Side-chain swaps in a minibinder against a cAMP-binding domain

The target is a cAMP-binding domain from Rhodobacterales, of the kind found in CRP and in the regulatory subunits of cAMP-dependent protein kinases.

Target sequence: MLLSMMSESARAALLQRSAPISFGPGEAIFTEGSPGETMIFVQDGRVEISRMTMGGRRSVLNHVGPGEVLGEVALLDGQGRSADAIALSEVTGRVVHRRDVLAFVAAAPESTLMLIAELCSKVRNASDMFSIQSETHAPTRLAQCLLRLGEKWGVAGENGAVRIPGKFSQSDLGAFSGLARENVNRHLRGWASDRVVTLEPDALMLHRPDVLARLAEGTD

The starting design is an 85-residue minibinder: SEEKKKKMVEFEKKMVIEQLKEARELKKNASSEYKAHLDLIIVSLELILKMLNSGGASSDMVKELYDYIMELRFFLNLIAEVQSQ

The site is largely helical. It centres on a hydrophobic strip running from the target's Leu115 and Ile116 through Leu119, Cys120 and Val123 to Phe130, bordered by polar residues such as Glu72, Arg124 and Ser127. The binder meets it with its second and third helices.

All structures and binding outcomes here come from computation, not from measurement. Each design is compared with the parent sequence, meaning the best found up to that point. Residues belong to the binder unless identified as the target's.

1. The first design changes leucine 78 to phenylalanine, at a third-helix position that rests against the target's Val105. Predicted binding is weaker, and the parent sequence is kept. The complex cannot be modelled with confidence, so the new contacts are unknown, but a rigid ring may be too large for this spot.

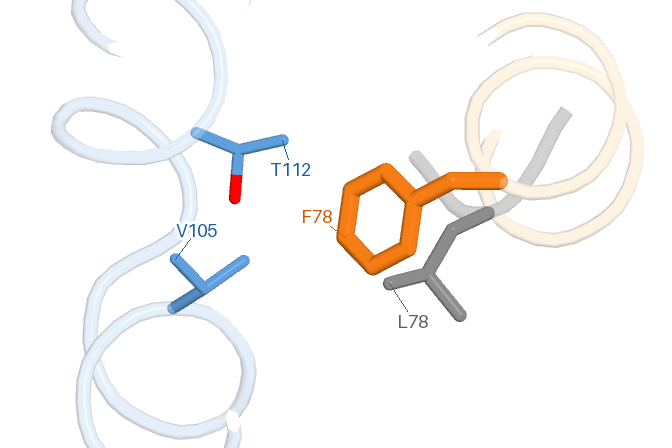
Leucine 78 to phenylalanine near the target's Val105 and Thr112, with the old side chain gray, the new one orange and target residues blue. Here and below, any dashes link polar atoms that lie close in one sampled model; the text counts only contacts that most of the models share.

2. Two third-helix swaps come together: methionine 61 to histidine and phenylalanine 75 to leucine. Met61 lies against the target's Leu61, Met129 and Phe130, and Phe75 among its Val105, Leu115, Ile116 and Leu119. Predicted binding is stronger, and both swaps enter the parent sequence. Each new residue keeps the old partners, and His61 also reaches the target's Gln133. Hydrogen bonds involving backbone atoms appear between Asp60 and the target's Arg51, and between Glu71 and the target's Leu76. Histidine may suit a partly polar edge and leucine an aliphatic pocket, but this design cannot separate their effects.

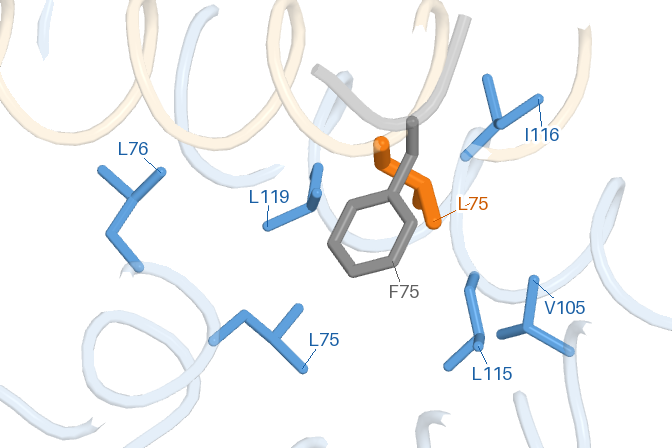
Phenylalanine 75 to leucine among the target's Leu75, Leu76, Val105, Leu115, Ile116 and Leu119.

3. Next is isoleucine 79 to valine, late in the third helix, where isoleucine touches the target's Thr112 and Ile116. Predicted binding is essentially unchanged, and the parent sequence stands. The shorter valine reaches only the threonine, which suggests that the lost contact contributes little.

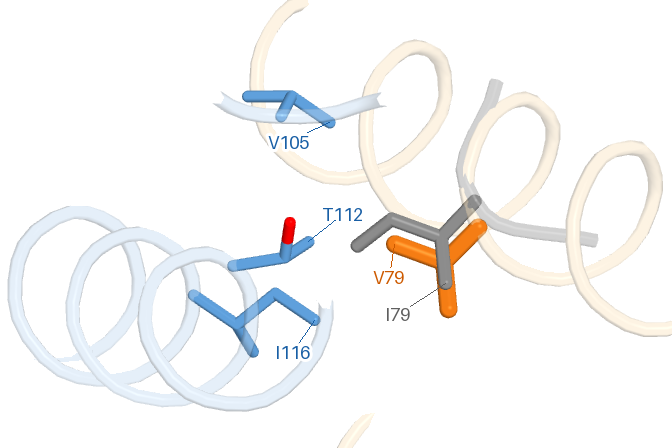
Isoleucine 79 to valine beside the target's Val105, Thr112 and Ile116.

4. In the second helix, where Leu47 meets the target's Ser127 and Phe130, the swap is leucine 47 to methionine. The design has stronger predicted binding and becomes the parent sequence. Methionine keeps the same partners, while Glu64 gains a contact with the target's Ala126. A flexible, unbranched chain may let the helices settle more comfortably, though the contacts reveal little of the cause.

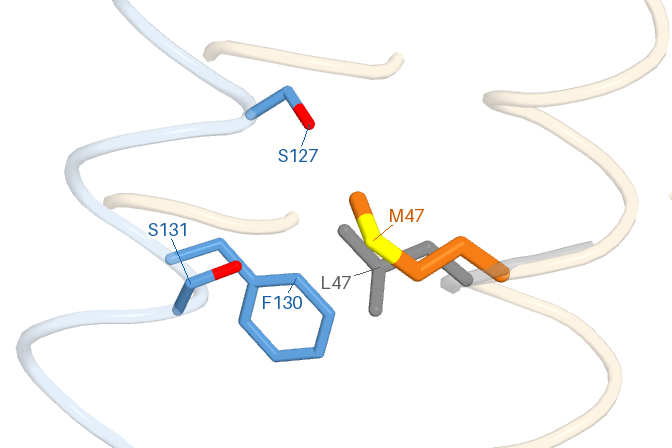
Leucine 47 to methionine near the target's Ser127, Phe130 and Ser131.

5. This design changes leucine 40 to phenylalanine, at a second-helix position set against the target's Cys120, Val123 and Arg124. Predicted binding is much weaker, so leucine stays. No reliable bound arrangement emerges; plausibly the helices lie too close here to admit a ring.

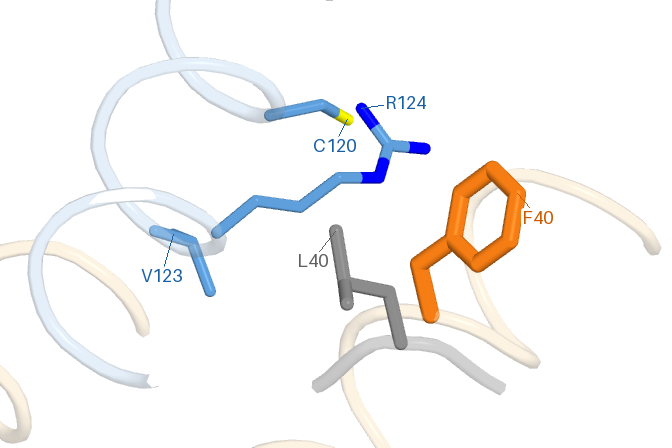
Leucine 40 to phenylalanine by the target's Cys120, Val123 and Arg124, with the variant laid onto the earlier design's pose.

6. Leu72, in the third helix, nestles against the target's Ile116, Leu119 and Cys120. Swapping leucine 72 to phenylalanine makes predicted binding far weaker, and the swap is dropped. The binder's placement is again uncertain. Leucine probably fills the available space already, leaving a larger hydrophobic group nowhere to go.

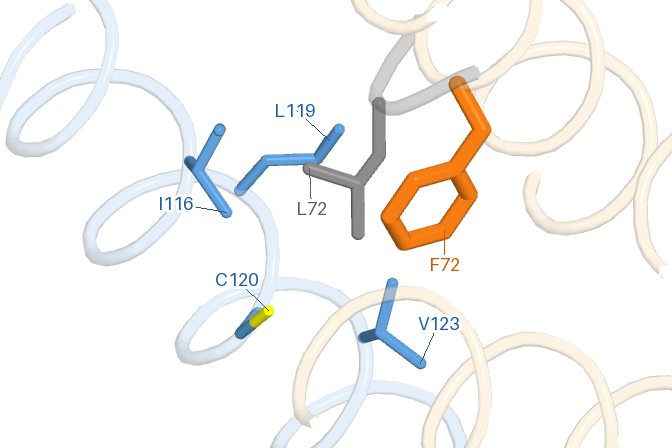
Leucine 72 to phenylalanine near the target's Ile116, Leu119, Cys120 and Val123.

7. The next swap is serine 44 to glutamine, in the second helix. Although this serine hydrogen-bonds to the target's Ser127 in the starting design, in the parent sequence it only grazes the target's Val123. Predicted binding is much stronger, and the swap is carried forward. Gln44 hydrogen-bonds to the target's Ser127, while Met47 loses contact with that serine and Asp60 packs less against the target's Arg51. The longer polar side chain likely spans a gap that serine bridges unreliably.

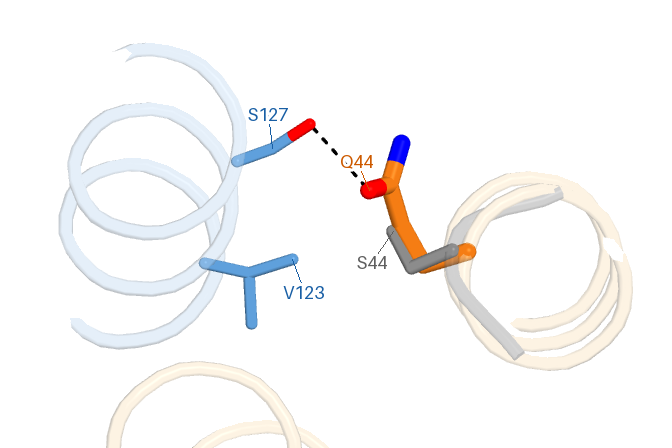
Serine 44 to glutamine beside the target's Val123 and Ser127.

8. Changing leucine 75 to phenylalanine restores the original residue where leucine sits among the target's Val105, Leu115, Ile116 and Leu119. The result is far weaker predicted binding, and Leu75 is retained. The ring trades the target's Ile116 for the target's Leu75, and Glu71 loses its hydrogen bond to the backbone of that leucine. Tyr34 and Glu64 also lose packing. Made alone, this swap shows that leucine is favored in the present background, probably because the ring displaces its neighbors.

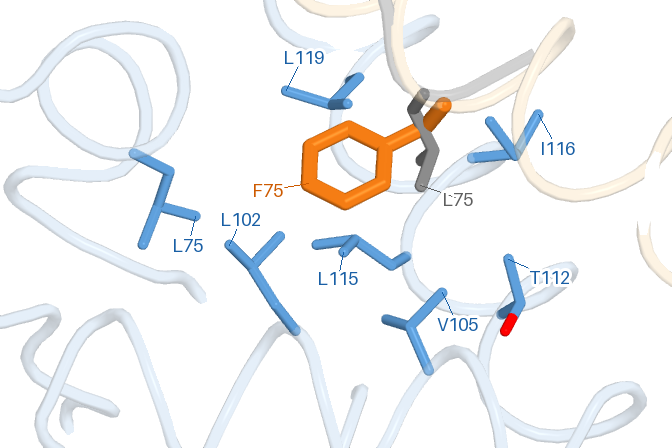
Leucine 75 to phenylalanine among the target's Leu75, Leu102, Val105, Thr112, Leu115, Ile116 and Leu119.

9. This design pairs leucine 65 to phenylalanine with isoleucine 79 to valine. In the third helix, Leu65 contacts the target's Val123, Ala126 and Ser127, and Ile79 its Ile116. Predicted binding becomes much weaker, and neither swap is kept. Phe65 holds the same partners and Val79 moves to the target's Thr112. Despite new contacts from Glu33 and Tyr34, Leu40 and Tyr68 leave the target's Val123 and Met47 leaves its Phe130. Since valine made little difference earlier, the ring is the likelier cause, though it is not tested alone.

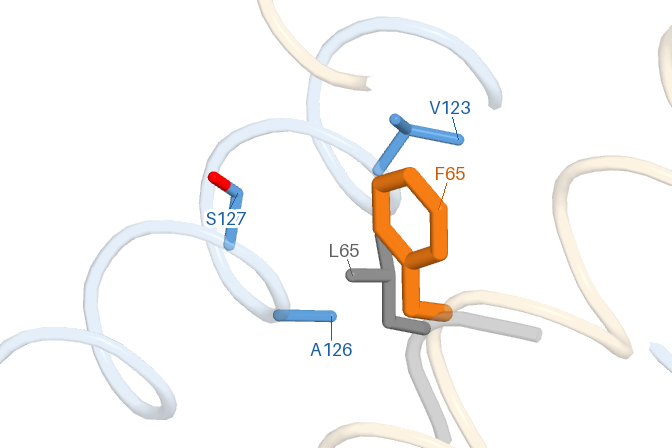
Leucine 65 to phenylalanine against the target's Val123, Ala126 and Ser127.

10. Here leucine 40 to phenylalanine accompanies methionine 47 to tyrosine. Leu40 lies on the target's Cys120, Val123 and Arg124, and Met47 on its Phe130. With both swaps, predicted binding is far weaker, and the parent sequence stands. Phe40 keeps leucine's partners, but Tyr47 merely brushes the target and the binder shifts. Lys63 gains a salt bridge to the target's Glu32, while Gln44 loses its hydrogen bond and His61 leaves the target's Leu61. The added bulk may push the second helix out of place.

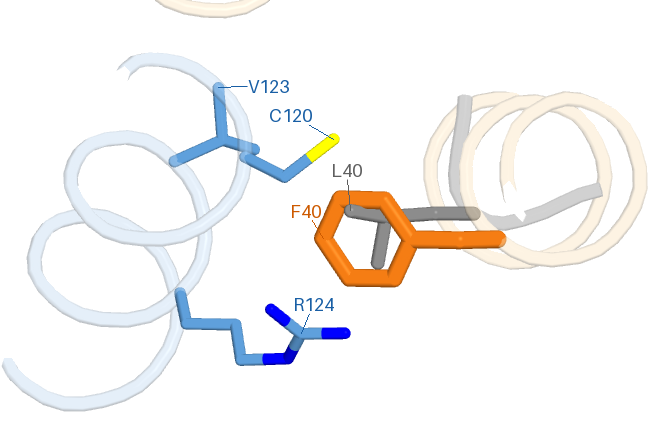
Leucine 40 to phenylalanine beside the target's Cys120, Val123 and Arg124.

11. Swapping leucine 65 to isoleucine alters shape without altering size, at the position facing the target's Val123, Ala126 and Ser127. Predicted binding is much weaker, so Leu65 remains. Ile65 no longer reaches the target's Val123, and Leu40 and Met47 lose packing, although Tyr34, His37 and Ile41 gain some. Together with the phenylalanine design, this suggests that the position needs leucine's particular shape, with its branch set farther from the backbone.

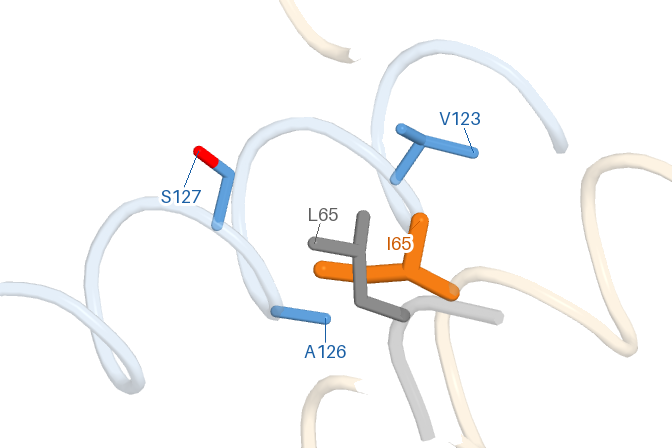
Leucine 65 to isoleucine against the target's Val123, Ala126 and Ser127.

12. The swap of serine 58 to asparagine falls in the loop before the third helix, where serine has no lasting contact with the target. Predicted binding stays about level, and the swap is not adopted. Asparagine likewise finds no partner, and Tyr68 loses contact with the target's Leu119 at no evident cost. This loop position probably lies outside the binding surface.

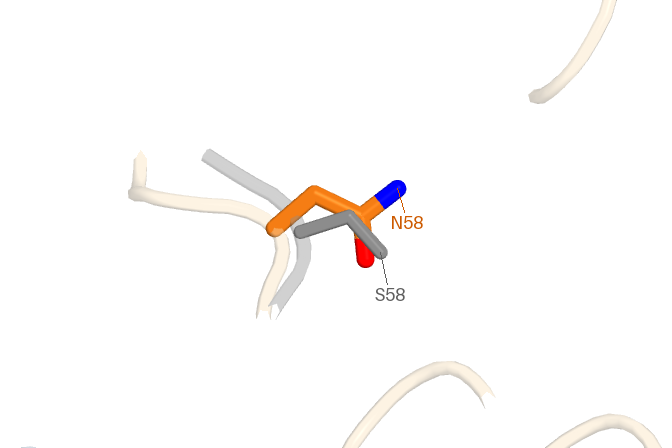
Serine 58 to asparagine, with no target residue close enough to be drawn.

13. In the first helix, methionine 8 to isoleucine replaces a residue that makes no consistent contact with the target. There is no appreciable change in predicted binding, and the parent sequence is kept. Isoleucine also stays clear of the target, which likely explains the indifference.

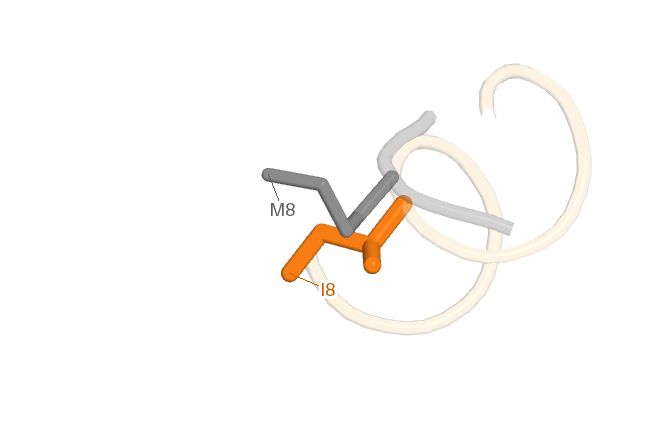
Methionine 8 to isoleucine, with no target residue near enough to be shown.

14. This design combines serine 59 to histidine with tyrosine 68 to tryptophan. Ser59, in the loop, has no regular partner. Tyr68, in the third helix, hydrogen-bonds to the target's Glu72 and packs against it and the target's Val73, Leu119, Lys122 and Val123. Predicted binding is far weaker, and both swaps are discarded. The binder shifts, Trp68 touches only the target's Ala126, and Leu65 and Ile69 leave its Val123. His59 has no regular partner either, so the larger ring and missing hydroxyl at position 68 are the more probable, though unproven, explanation.

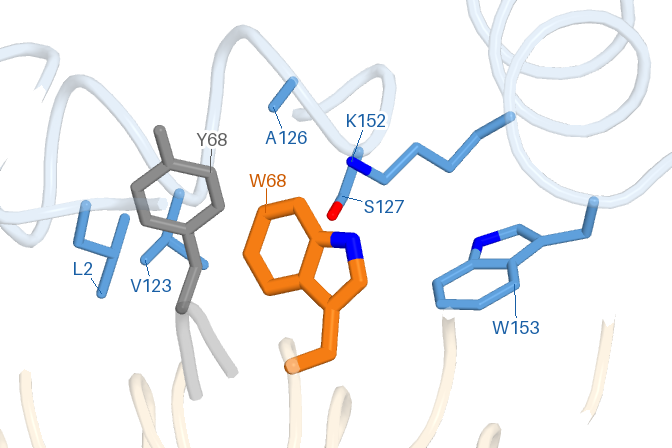
Tyrosine 68 to tryptophan with the target's Leu2, Val123, Ala126, Ser127, Lys152 and Trp153, the old binder laid onto the new pose.

15. The swap of methionine 47 to tyrosine is now made alone, where methionine rests on the target's Phe130. It gives much weaker predicted binding, and Met47 is retained. Tyr47 hydrogen-bonds to the target's Ser131, and Glu33, Tyr34 and His37 gain contacts, but Leu40 comes away from the target's Cys120, Val123 and Arg124. The new hydrogen bond apparently cannot repay the lost hydrophobic packing.

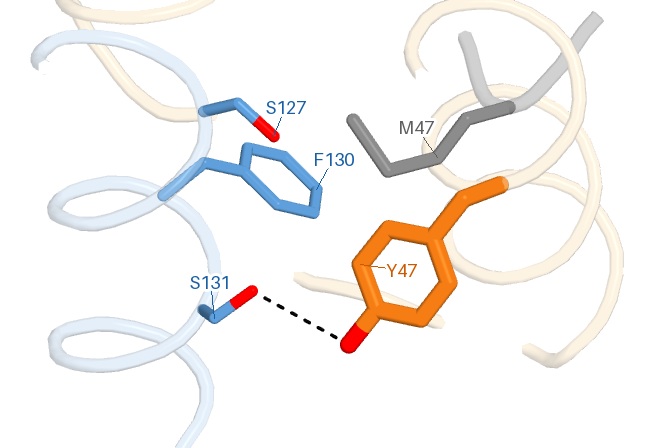
Methionine 47 to tyrosine near the target's Ser127, Phe130 and Ser131.

The best design overall is design 7, which carries Gln44, Met47, His61 and Leu75. Its interface is modelled with confidence, and its predicted binding is much stronger than that of the starting design.

Final sequence: SEEKKKKMVEFEKKMVIEQLKEARELKKNASSEYKAHLDLIIVQLEMILKMLNSGGASSDHVKELYDYIMELRFLLNLIAEVQSQ

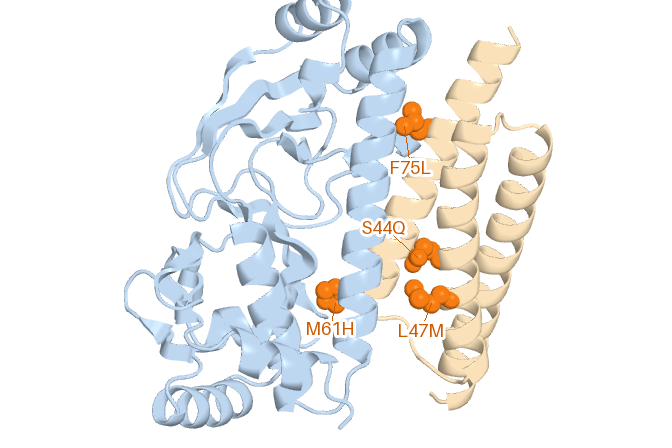
The whole final complex, with the target pale blue, the binder pale orange and side chains that differ from the start as orange spheres.

For this target, the predictions favor close aliphatic packing along the hydrophobic strip: leucine at binder positions 40, 65, 72 and 75, leucine at 78 against the target's Val105, and flexible methionine at 47 against its Phe130. Polar groups are favored where they reach a partner, as Gln44 does with the target's Ser127, Tyr68 with its Glu72, and Glu71 with the backbone of its Leu75 and Leu76. His61 is compatible with the edge near the target's Gln133, though its own contribution is unresolved. Positions 8, 58 and 79 tolerate the conservative swaps tried.

The predictions chiefly disfavor aromatic rings in place of aliphatic side chains at 40, 47, 72, 75 and 78, and probably at 65, where isoleucine is also disfavored. Tryptophan at 68 is suspect too. Extra peripheral contacts do not appear to compensate for loosened packing around the target's Val123 and Phe130.